# Designing a minibinder against bacterial peptide deformylase

The target is peptide deformylase from a candidate-phyla bacterium, an enzyme that trims the formyl group from newly made proteins. The binder is an 88-residue minibinder.

Target sequence: MATLPLTYKDRDPILREEAKSVDAAWLRSEVGQQLVEDMIETMYHERGVGLAAPQIGESIRLIIVDPGHGRAEVIANPELEILNEKEDVGEEGCLSIPGNWGRVPRAKKLRVTGLDRNGNDISFVVKGFHARVYQHEVDHLNGTLIVDRFLSDD

Starting binder sequence: QFFFFFKGNEVNVDGLKSVDVDVVEIKPGIYNAKITLNFEDGTTKVRKVKDIQDIEDFLEGVRAQVRVVAMYEKQDIPVNIRFVKEAQ

In silico complex, binder last:
């Protein structure tokens, strides 16, 4: 119900941590659900298409994605399986690195697994831009930022 | 993930009325795009993006980010996409 302060690459070491797994019972609790709602509100307030919990100060494996269809996808403990090794280079920016964007190679098709917002197992395939967003957000959970992946031929 | 046609989080998109995207294929499978943001006050902002390899993925991203702005602003914001033929 409220927007949360963002964390930033230059000030907040949390963005370089490996985030901790989310317990399903905790996720279902009032506290877990409130964090989910606050993350969704924060993502839309910042006009983002994705947000990872470390970006709002929580070192846990929880992400929110909306690839433009108006419904936030909530995944805890996400794992990505690359289904096609073909990559595409695309433009990426990050809410935690204002004023800095660049070209990042990403896999074009992958399977997402993890827990939905109710703590139930979920599995689905994403491709293209949708896949790009998931790879961006899961990187945050592993302490990886787009600056680590920018193509360096400039 | 941030709006890729705005550098940083300080670009004010209040009053965004429409978005035009002009796409030119510069080599087989490689595109350039010009994104024009049109505002209610008659002003525009232009962003040029070069060397796009997957134009479908790029355009999906533009539409997604405009949709998020439109939802937050509670207004429709059309995205007009034009493919321009190669210059000779």
């Amino acid at each position: 119900m409220a927007t949360l302060p963002l964390t930033y690459k230059d000030r907040d070491p949390i963005l370089r941590e490996e985030a901790k797994s989310v317990d399903a019972a905790w996720l279902r609790s009032e506290v877990g659900q409130q964090l989910v709602e606050d993350m969704i509100e924060t993502m839309y307030h910042e006009r983002g298409v994705g947000l990872a919990a470390p970006q709002i100060g929580e070192s846990i494996r929880l992400i929110i994605v909306d690839p433009g269809h108006g419904r936030a996808e909530v995944i805890a403990n996400p794992e990505l399986e690359i289904l096609n090794e073909k990559e595409d280079v695309g433009e990426e920016g990050c809410l935690s690195i204002p004023g800095n964007w660049g070209r990042v190679p990403r896999a074009k098709k992958l399977r997402v697994t993890g827990l939905d917002r109710n703590g139930n197992d979920i599995s689905f395939v994403v491709k293209g831009f949708h896949a790009r967003v998931y790879q961006h957000e899961v990187d945050h959970l592993n302490g990886t930022l787009i600056v680590d992946r920018f193509l360096s031929d400039d | 993930q941030f709006f890729f046609f705005f550098k940083g989080n300080e670009v004010n998109v209040d009053g965004l009325k429409s978005v035009d995207v002009d796409v030119v294929e510069i080599k087989p499978g490689i595109y350039n795009a010009k994104i024009t943001l049109n505002f209610e006050d008659g002003t525009t902002k232009v962003r040029k993006v070069k060397d796009i390899q997957d134009i479908e993925d790029f355009l999906e991203g533009v539409r997604a980010q405009v949709r998020v702005v439109a939802m937050y602003e509670k207004q429709d914001i059309p995205v007009n996409i034009r493919f321009v033929k190669e210059a000779q």

## The site and the starting pose

Nothing here has been tested at the bench: structures and binding effects alike are model predictions.

The binder meets the target in two places. Its N-terminal strand-like loop runs along the target's Val49, Gly50 and Gly93 to Leu95, close to the helix carrying His136 and Glu137. Its first helix, roughly residues 57 to 73, lies over the target's Tyr44, Arg47, Pro67 to Gly70 and Phe129. Between them, binder Asp14 and Glu73 form salt bridges with target Arg47, binder Arg47 pairs with target Glu91, and binder Asp54 pairs with target Lys108.

## p.Phe2Tyr, p.Phe4His and p.Val69Ala

In the starting design, Phe2 shares a backbone hydrogen bond with target Gly93 and rests on Cys94 and Leu95. Phe4 grazes Glu91, and helix residue Val69 covers target Arg47. The modeled complex suggests that this triple substitution loosens binding compared with the working design, which stays unchanged. Tyr2 keeps its neighbors but loses the backbone bond, while His4 gains a side-chain hydrogen bond to the backbone of Glu91. Ala69 only skims Arg47, and its smaller side chain may be part of the cost.

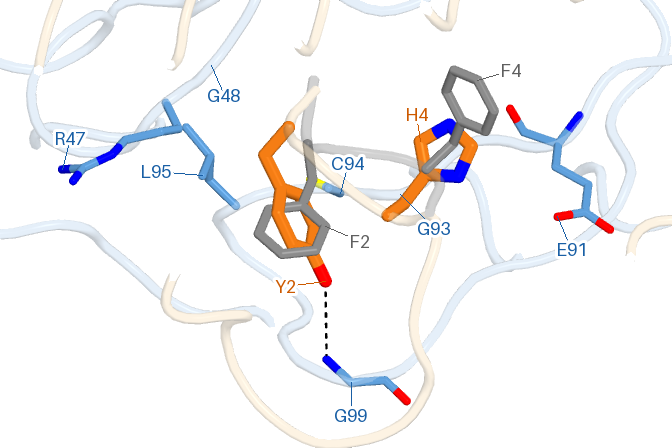
p.Phe2Tyr and p.Phe4His near target Glu91, Gly93, Cys94 and Leu95, with old side chains gray, new ones orange and target residues blue. Throughout, dashed lines are the polar contacts of just the one model drawn; the text counts only contacts that most of the models share.

## p.Asp57Thr

Asp57 opens the first helix, resting on target Gly128 with its negative charge close to that of target Asp88. Versus the working design, the variant with p.Asp57Thr is predicted to bind better, and it becomes the new working design. Thr57 contacts both Gly128 and Phe129, and at the N-terminus Gln1 now reaches target Gln55. The likely reason is relief of charge repulsion at Asp88.

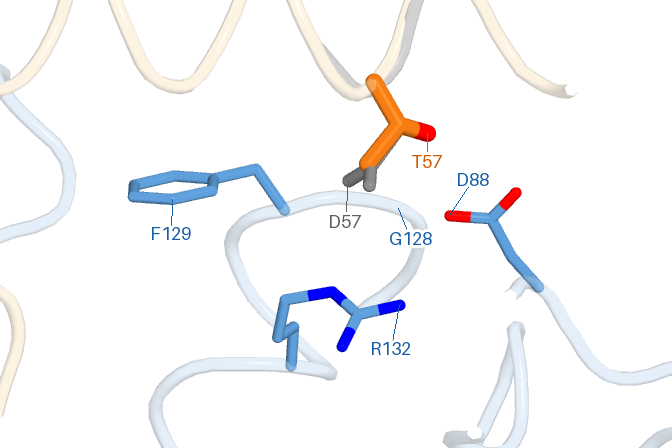
p.Asp57Thr beside target Asp88, Gly128 and Phe129.

## p.Phe2Met and p.Phe3Gln

In the new pose, Phe2 lies against target Val49 and Phe129, while Phe3 just brushes Gly93. The binder with both substitutions is predicted to match the working design, which is kept. Met2 spreads over Val49, Glu92, Phe129, Arg132, Val133 and His136, and Gln3 forms a backbone pair with Gly93. Gln1, however, gives up its contacts with His136. The longer contact list brings no predicted gain, and the contacts do not explain why.

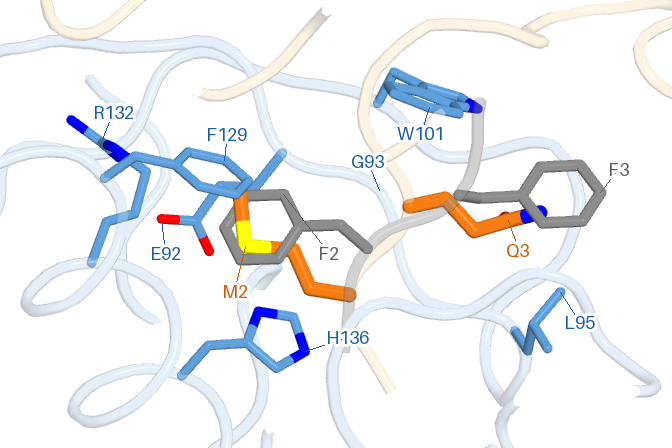
p.Phe2Met and p.Phe3Gln among target Glu92, Gly93, Leu95, Trp101, Phe129 and His136.

## p.Phe6Pro and p.Val68Ala

Phe6, in the N-terminal loop, grazes target Trp101. Val68, on the helix, sits against target Tyr44 and Arg47. The modeled complex suggests that the pair tightens binding relative to the working design, and both substitutions are carried forward. Pro6 makes no lasting contact and Ala68 touches only Arg47, but the side chain of nearby Gln65 now hydrogen-bonds to the backbone of Arg47. A smaller residue at 68 may make room for that, though the pair's effect cannot be divided between its members.

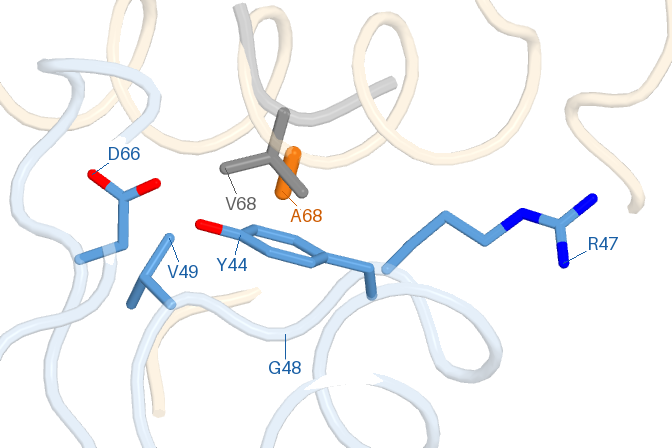
p.Val68Ala facing target Tyr44 and Arg47.

## p.Gln1Tyr and p.Ala68Arg

Gln1 lies on target Val49 and His136 and hydrogen-bonds to His136; Ala68 rests on target Arg47. Versus the working design, this variant is predicted to bind far worse, so it is dropped. On paper it gains a great deal: Tyr1 touches Val49, Glu92, Phe129, Arg132, Val133 and His136, and Arg68 forms a salt bridge with target Asp66. The contacts therefore do not explain the fall, although Arg68 also brings a positive charge up to target Arg47, which may be costly.

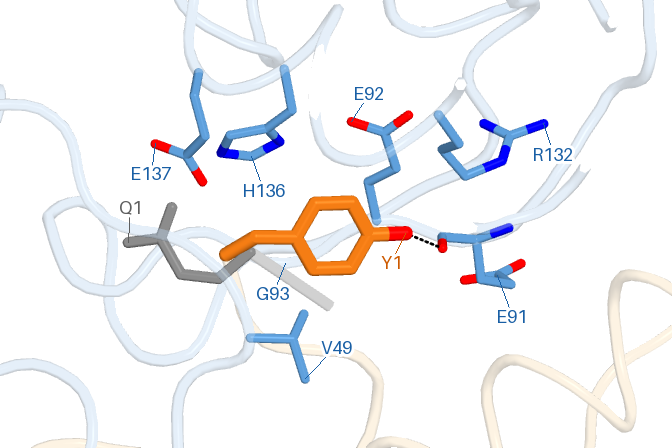
p.Gln1Tyr near target Val49, Glu92, Arg132, His136 and Glu137.

## p.Gln1Asn, p.Arg67Gln and p.Ala68Asp

Here Gln1 and Ala68 start from the same contacts, and helix residue Arg67 lies over target Gly68 and Gly70. The binder with these three substitutions is predicted to underperform the working design by a large margin, and the working design stands. Asn1 is well engaged, bonding to Gln55, His136, Glu137 and His140. Gln67 loses Gly70, and Gln65 loses its bond to Arg47. Asp68 now sits close to target Asp66, and repulsion between the two is a plausible cause.

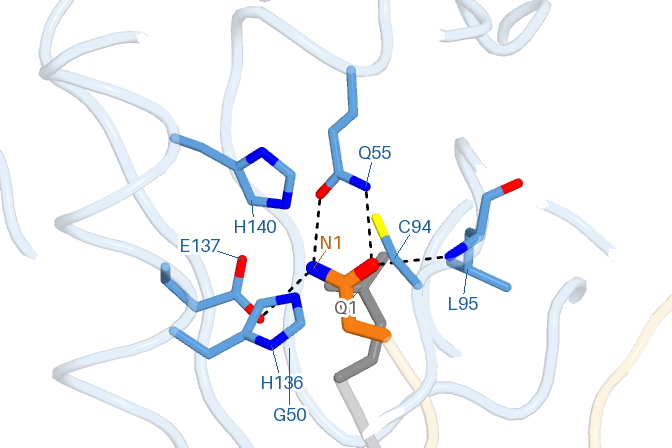
p.Gln1Asn among target Gln55, Cys94, Leu95, His136, Glu137 and His140.

## p.Gln1Gly

This single substitution removes the Gln1 side chain and with it the contacts to target Val49 and His136. The modeled complex suggests that it leaves binding about where the working design has it, and it is not adopted. Gly1 bonds through its own backbone to Gln55, Leu95, His136, Glu137 and His140, while Phe2 pairs with the backbone of Val49 and Gly50. These backbone bonds probably make up for the missing side chain.

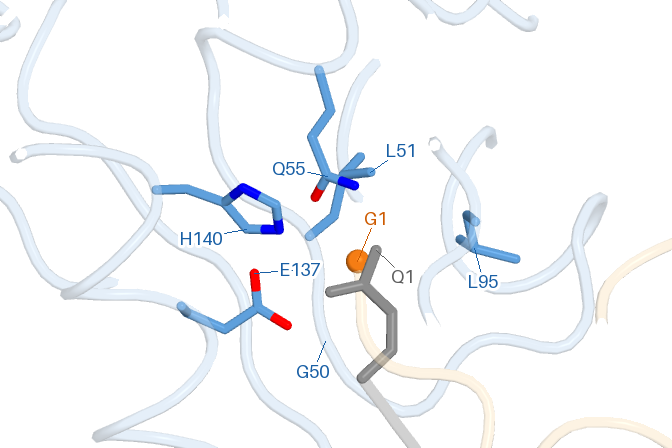
p.Gln1Gly near target Gln55, Leu95, Glu137 and His140, with the old binder laid onto the new pose.

## p.Gln1Lys

The same Gln1 contacts with target Val49 and His136 are at stake. Versus the working design, p.Gln1Lys is predicted to bind worse, and the working design remains. Lys1 merely skims Glu46, Arg47, Gly93 and Leu95. The loss of firm contact at the N-terminus is the likely reason.

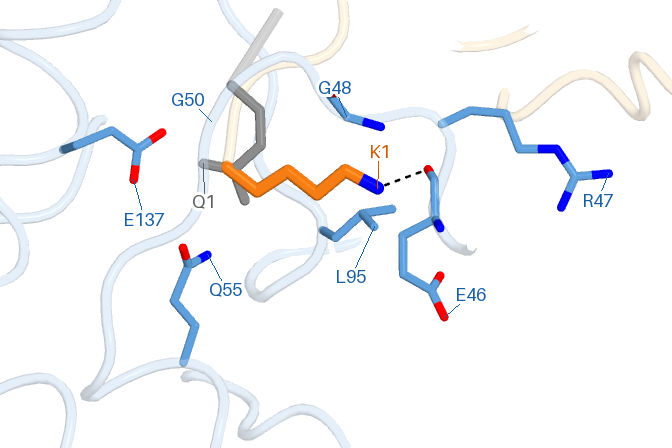
p.Gln1Lys near target Glu46, Arg47, Gly50, Leu95 and Glu137.

## p.Gly61Tyr and p.Arg67His

Gly61, on the helix, passes close to target Phe129, and Arg67 covers target Gly68 and Gly70. The binder with both substitutions is predicted to fall far short of the working design, which is retained. Tyr61 does reach Phe129, and His67 hydrogen-bonds to target Asp66. In exchange, Gln65 loses its bond to Arg47 and Met71 its contact with Gly70. The bulk of tyrosine where glycine sat may be what disturbs the helix's fit.

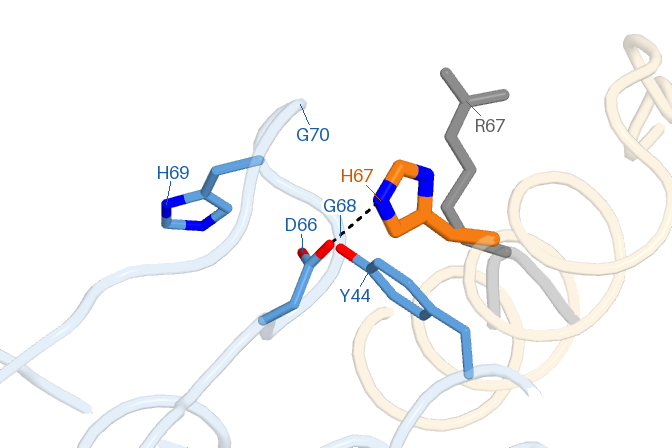
p.Arg67His near target Asp66, Gly68 and Gly70.

## p.Phe3Gln, p.Asp54Ser and p.Gly61Val

Phe3 has no lasting contact in the working design. Asp54 forms a salt bridge with target Lys108 despite sitting close to Asp88, and Gly61 skims Phe129. The modeled complex suggests that the three substitutions together loosen binding severely, and they are not kept. The model settles on no reliable placement for the new residues, so there are no contacts to interpret. Serine cannot replace the charge that Asp54 offers Lys108, which may contribute.

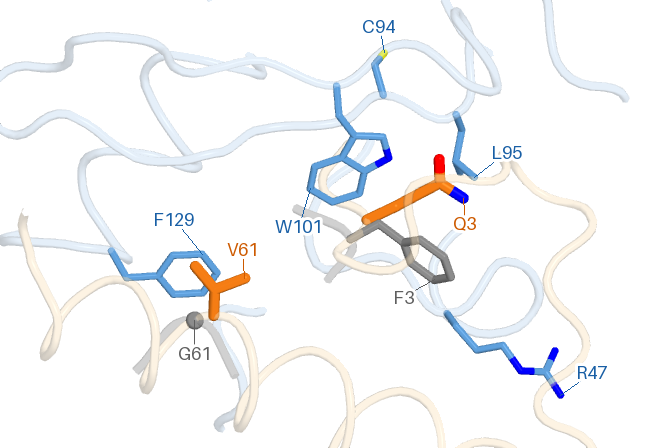
p.Phe3Gln and p.Gly61Val near target Arg47, Leu95, Trp101 and Phe129.

## p.Glu10Tyr, p.Asp14Glu and p.Gly61Asp

Glu10 grazes target Pro98 and Gly99, Asp14 holds target Arg47 in a salt bridge, and Gly61 again skims Phe129. Versus the working design, this variant is predicted to bind far worse, and it goes no further. The whole binder shifts. Tyr10 and Glu14 have no lasting contact, and Thr57 leaves Gly128 and Phe129. Asp61 bonds to the backbone of Phe129 but lies near Asp88, so the lost salt bridge and the new like-charge pair are both possible causes.

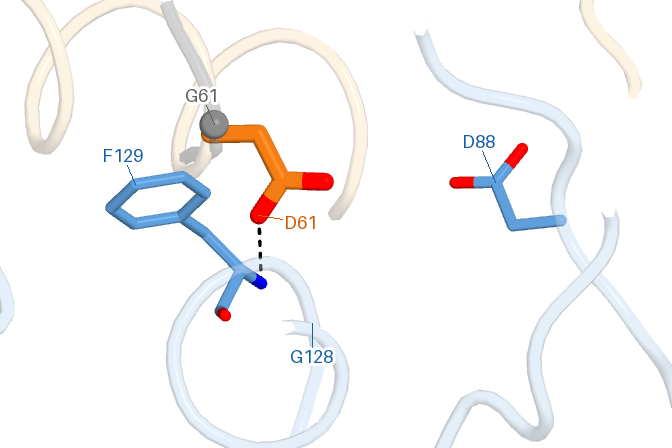
p.Gly61Asp near target Asp88, Gly128 and Phe129, with the old binder laid onto the new pose.

## p.Phe4Met, p.Arg47Pro and p.Glu60Trp

Phe4 grazes target Trp101. Binder Arg47, on a strand, bridges to target Glu91 and lies on Trp101, while the Glu60 side chain bonds to the backbone of Phe129. The binder with these substitutions is predicted to underperform the working design, which is kept. Met4 changes little, Pro47 touches nothing steadily, and Trp60 spreads over Gly128, Phe129 and His130. Proline suits a strand poorly, which may be the cost, but the three effects are not separated.

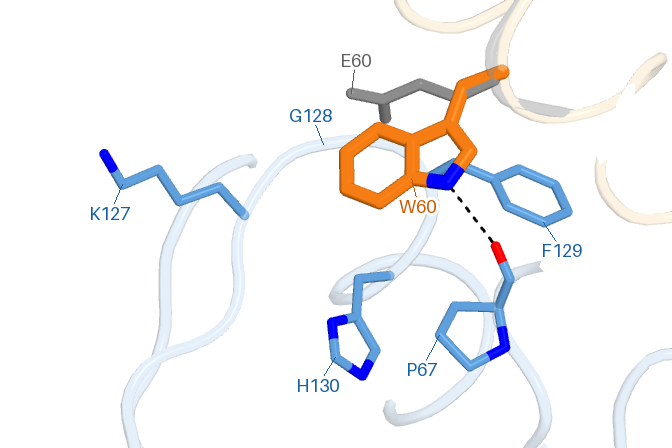
p.Glu60Trp over target Pro67, Gly128, Phe129 and His130.

## p.Gln1Asn and p.Ala64Ser

Gln1 holds target Val49 and His136, and Ala64, on the helix, nestles against target Pro67 and Phe129. The modeled complex suggests that this pair loosens binding greatly relative to the working design, which is unchanged. Ser64 keeps its neighbors and adds a side-chain bond to the backbone of Pro67. Asn1, by contrast, now only skims Glu92 and Gly93, so a poorly anchored N-terminus is the likelier explanation.

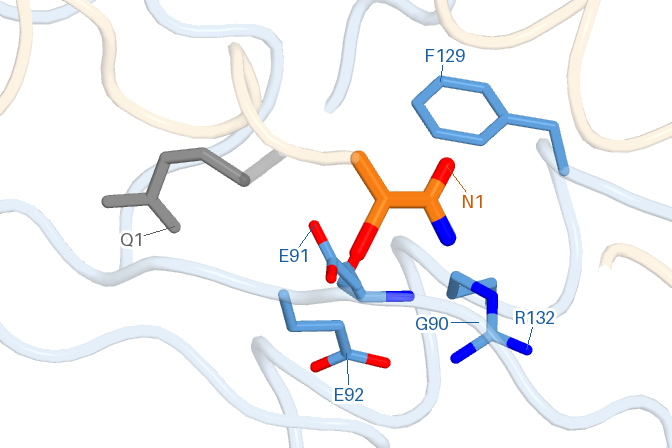
p.Gln1Asn near target Glu91, Glu92 and Arg132, with the old binder laid onto the new pose.

## p.Phe2Gln and p.Phe4Trp

In the working design, Phe2 skims target Glu92 and Gly93, and Phe4 skims Trp101. Versus the working design, this variant is predicted to bind equally well, and it is not adopted. Gln2 forms a backbone pair with Gly93 and Trp4 lies against Trp101, but Gln65 loses its bond to the backbone of Arg47. The gains and the loss may simply offset each other.

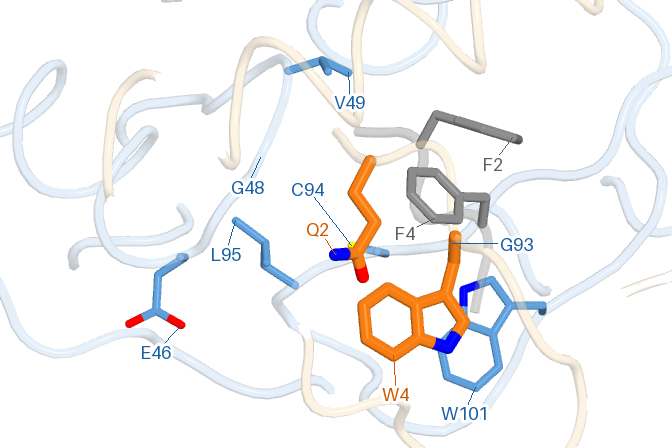
p.Phe2Gln and p.Phe4Trp near target Gly93, Leu95 and Trp101.

## p.Gly8Ala and p.Arg47Met

Gly8 brushes target Gly99, and binder Arg47 forms its salt bridge with target Glu91 and covers Trp101. The binder with both substitutions is predicted to match the working design, which stays in place. Neither new residue makes a lasting contact. The salt bridge to Glu91 therefore seems to add little, unless Ala8 hides its loss.

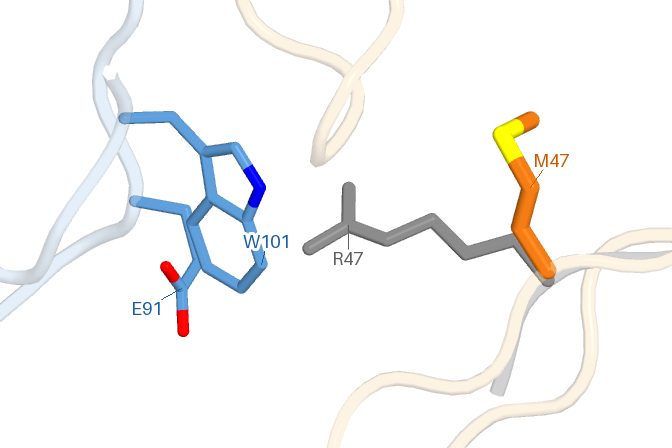
p.Arg47Met beside target Glu91 and Trp101.

## p.Phe2Leu and p.Ala64Lys

Phe2 skims target Glu92 and Gly93, and Ala64 sits against target Pro67 and Phe129. The modeled complex suggests that the pair loosens binding drastically, and the working design is kept. Neither new residue is placed reliably. A long, charged lysine is a poor match for the space a small alanine fills, which may be the main problem.

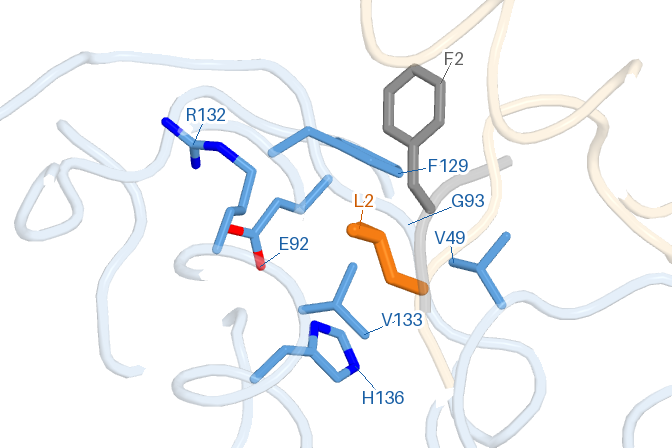
p.Phe2Leu near target Val49, Glu92, Phe129, Arg132 and His136.

## p.Phe3Gln

Taken alone, this substitution replaces a phenylalanine with no steady contact on the target. Versus the working design, it is predicted to bind about equally well, and it is not carried forward. The Gln3 side chain hydrogen-bonds to the backbone of target Glu46 and rests on Leu95, while Phe2 gains Val49, Glu92 and Arg132. The contacts do not show why these additions bring no benefit.

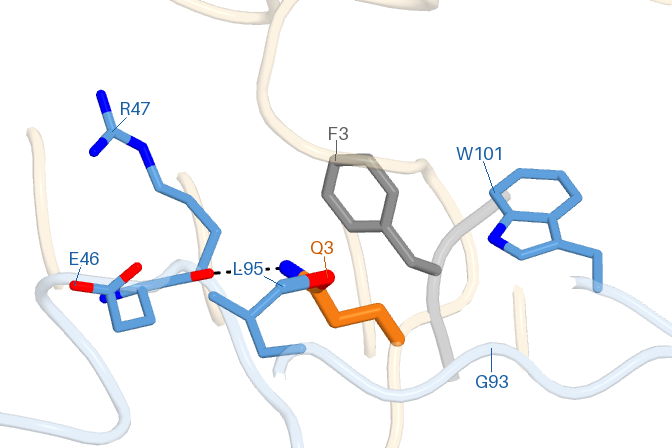
p.Phe3Gln near target Glu46, Gly93, Leu95 and Trp101.

## p.Gln1Gly, p.Phe3Gln and p.Val69Tyr

Gln1 holds target Val49 and His136, Phe3 holds nothing steadily, and Val69 covers target Arg47. The binder with all three substitutions is predicted to outbind the working design and replaces it. Gly1 bonds through its backbone to Gln55, Leu95, Glu137 and His140. Gln3 bonds to Glu46 and pairs with Gly93, and Tyr69 stays on Arg47. Since p.Gln1Gly and p.Phe3Gln are each neutral alone, the gain probably comes from tyrosine's larger aromatic surface or from the combination.

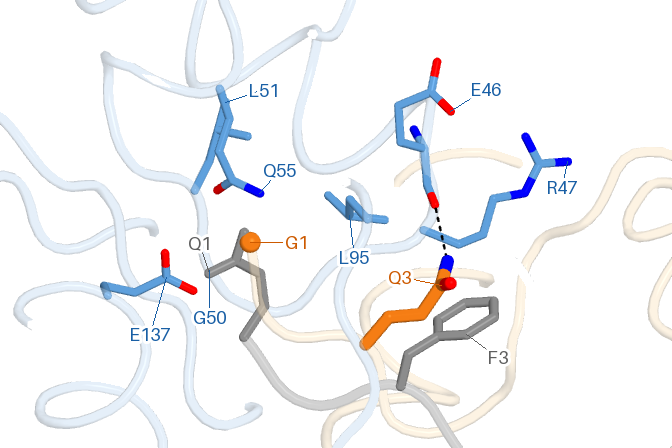
p.Gln1Gly and p.Phe3Gln near target Glu46, Gln55, Leu95 and Glu137, with the old binder laid onto the new pose.

## The final design

The last working design is the best overall, and it is predicted to bind far better than the starting one. It carries p.Gln1Gly, p.Phe3Gln, p.Phe6Pro, p.Asp57Thr, p.Val68Ala and p.Val69Tyr.

Final binder sequence: GFQFFPKGNEVNVDGLKSVDVDVVEIKPGIYNAKITLNFEDGTTKVRKVKDIQDIETFLEGVRAQVRAYAMYEKQDIPVNIRFVKEAQ

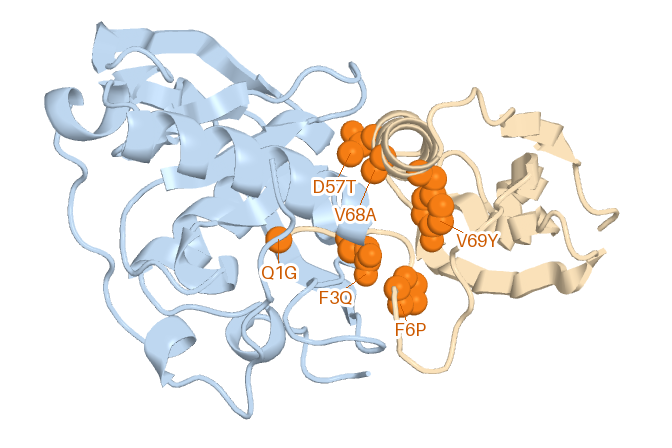
The whole final complex, with the target pale blue, the binder pale orange and the side chains that differ from the start shown as orange spheres.

## What this target wants from a binder

The predictions favor an N-terminus that lies close along the target's Val49, Gly50 and Gly93 to Leu95 and reaches Gln55, Glu137 and His140. At position 1, glycine does this through its backbone and glutamine is equally acceptable. Lysine is predicted to be worse, and asparagine and tyrosine appear only in variants that fall far behind. Position 2 seems tolerant: methionine and glutamine sit in neutral pairs, while the poorer results with tyrosine and leucine are clouded by their partners. Glutamine at position 3 is safe.

On the helix, position 57 should not be negative, because target Asp88 is close by; threonine is the clearest single improvement. Position 61 is best left as glycine, since tyrosine, valine and aspartate all occur in much weaker variants, though never alone. Position 64 likewise favors a small alanine, and 67 its original arginine, with the same caution. Position 68 appears to want something small and uncharged between target Arg47 and Asp66. Position 69 appears to want a broad side chain over Arg47, with tyrosine the best seen.

Charge should be matched locally. Keeping binder Asp14 opposite target Arg47 and Asp54 opposite Lys108 is the prudent choice, though neither is tested alone. The pairing of binder Arg47 with target Glu91 looks less important, but proline there is best avoided. Finally, a longer list of contacts is not enough: several variants gain contacts and are still predicted to bind no better, or much worse.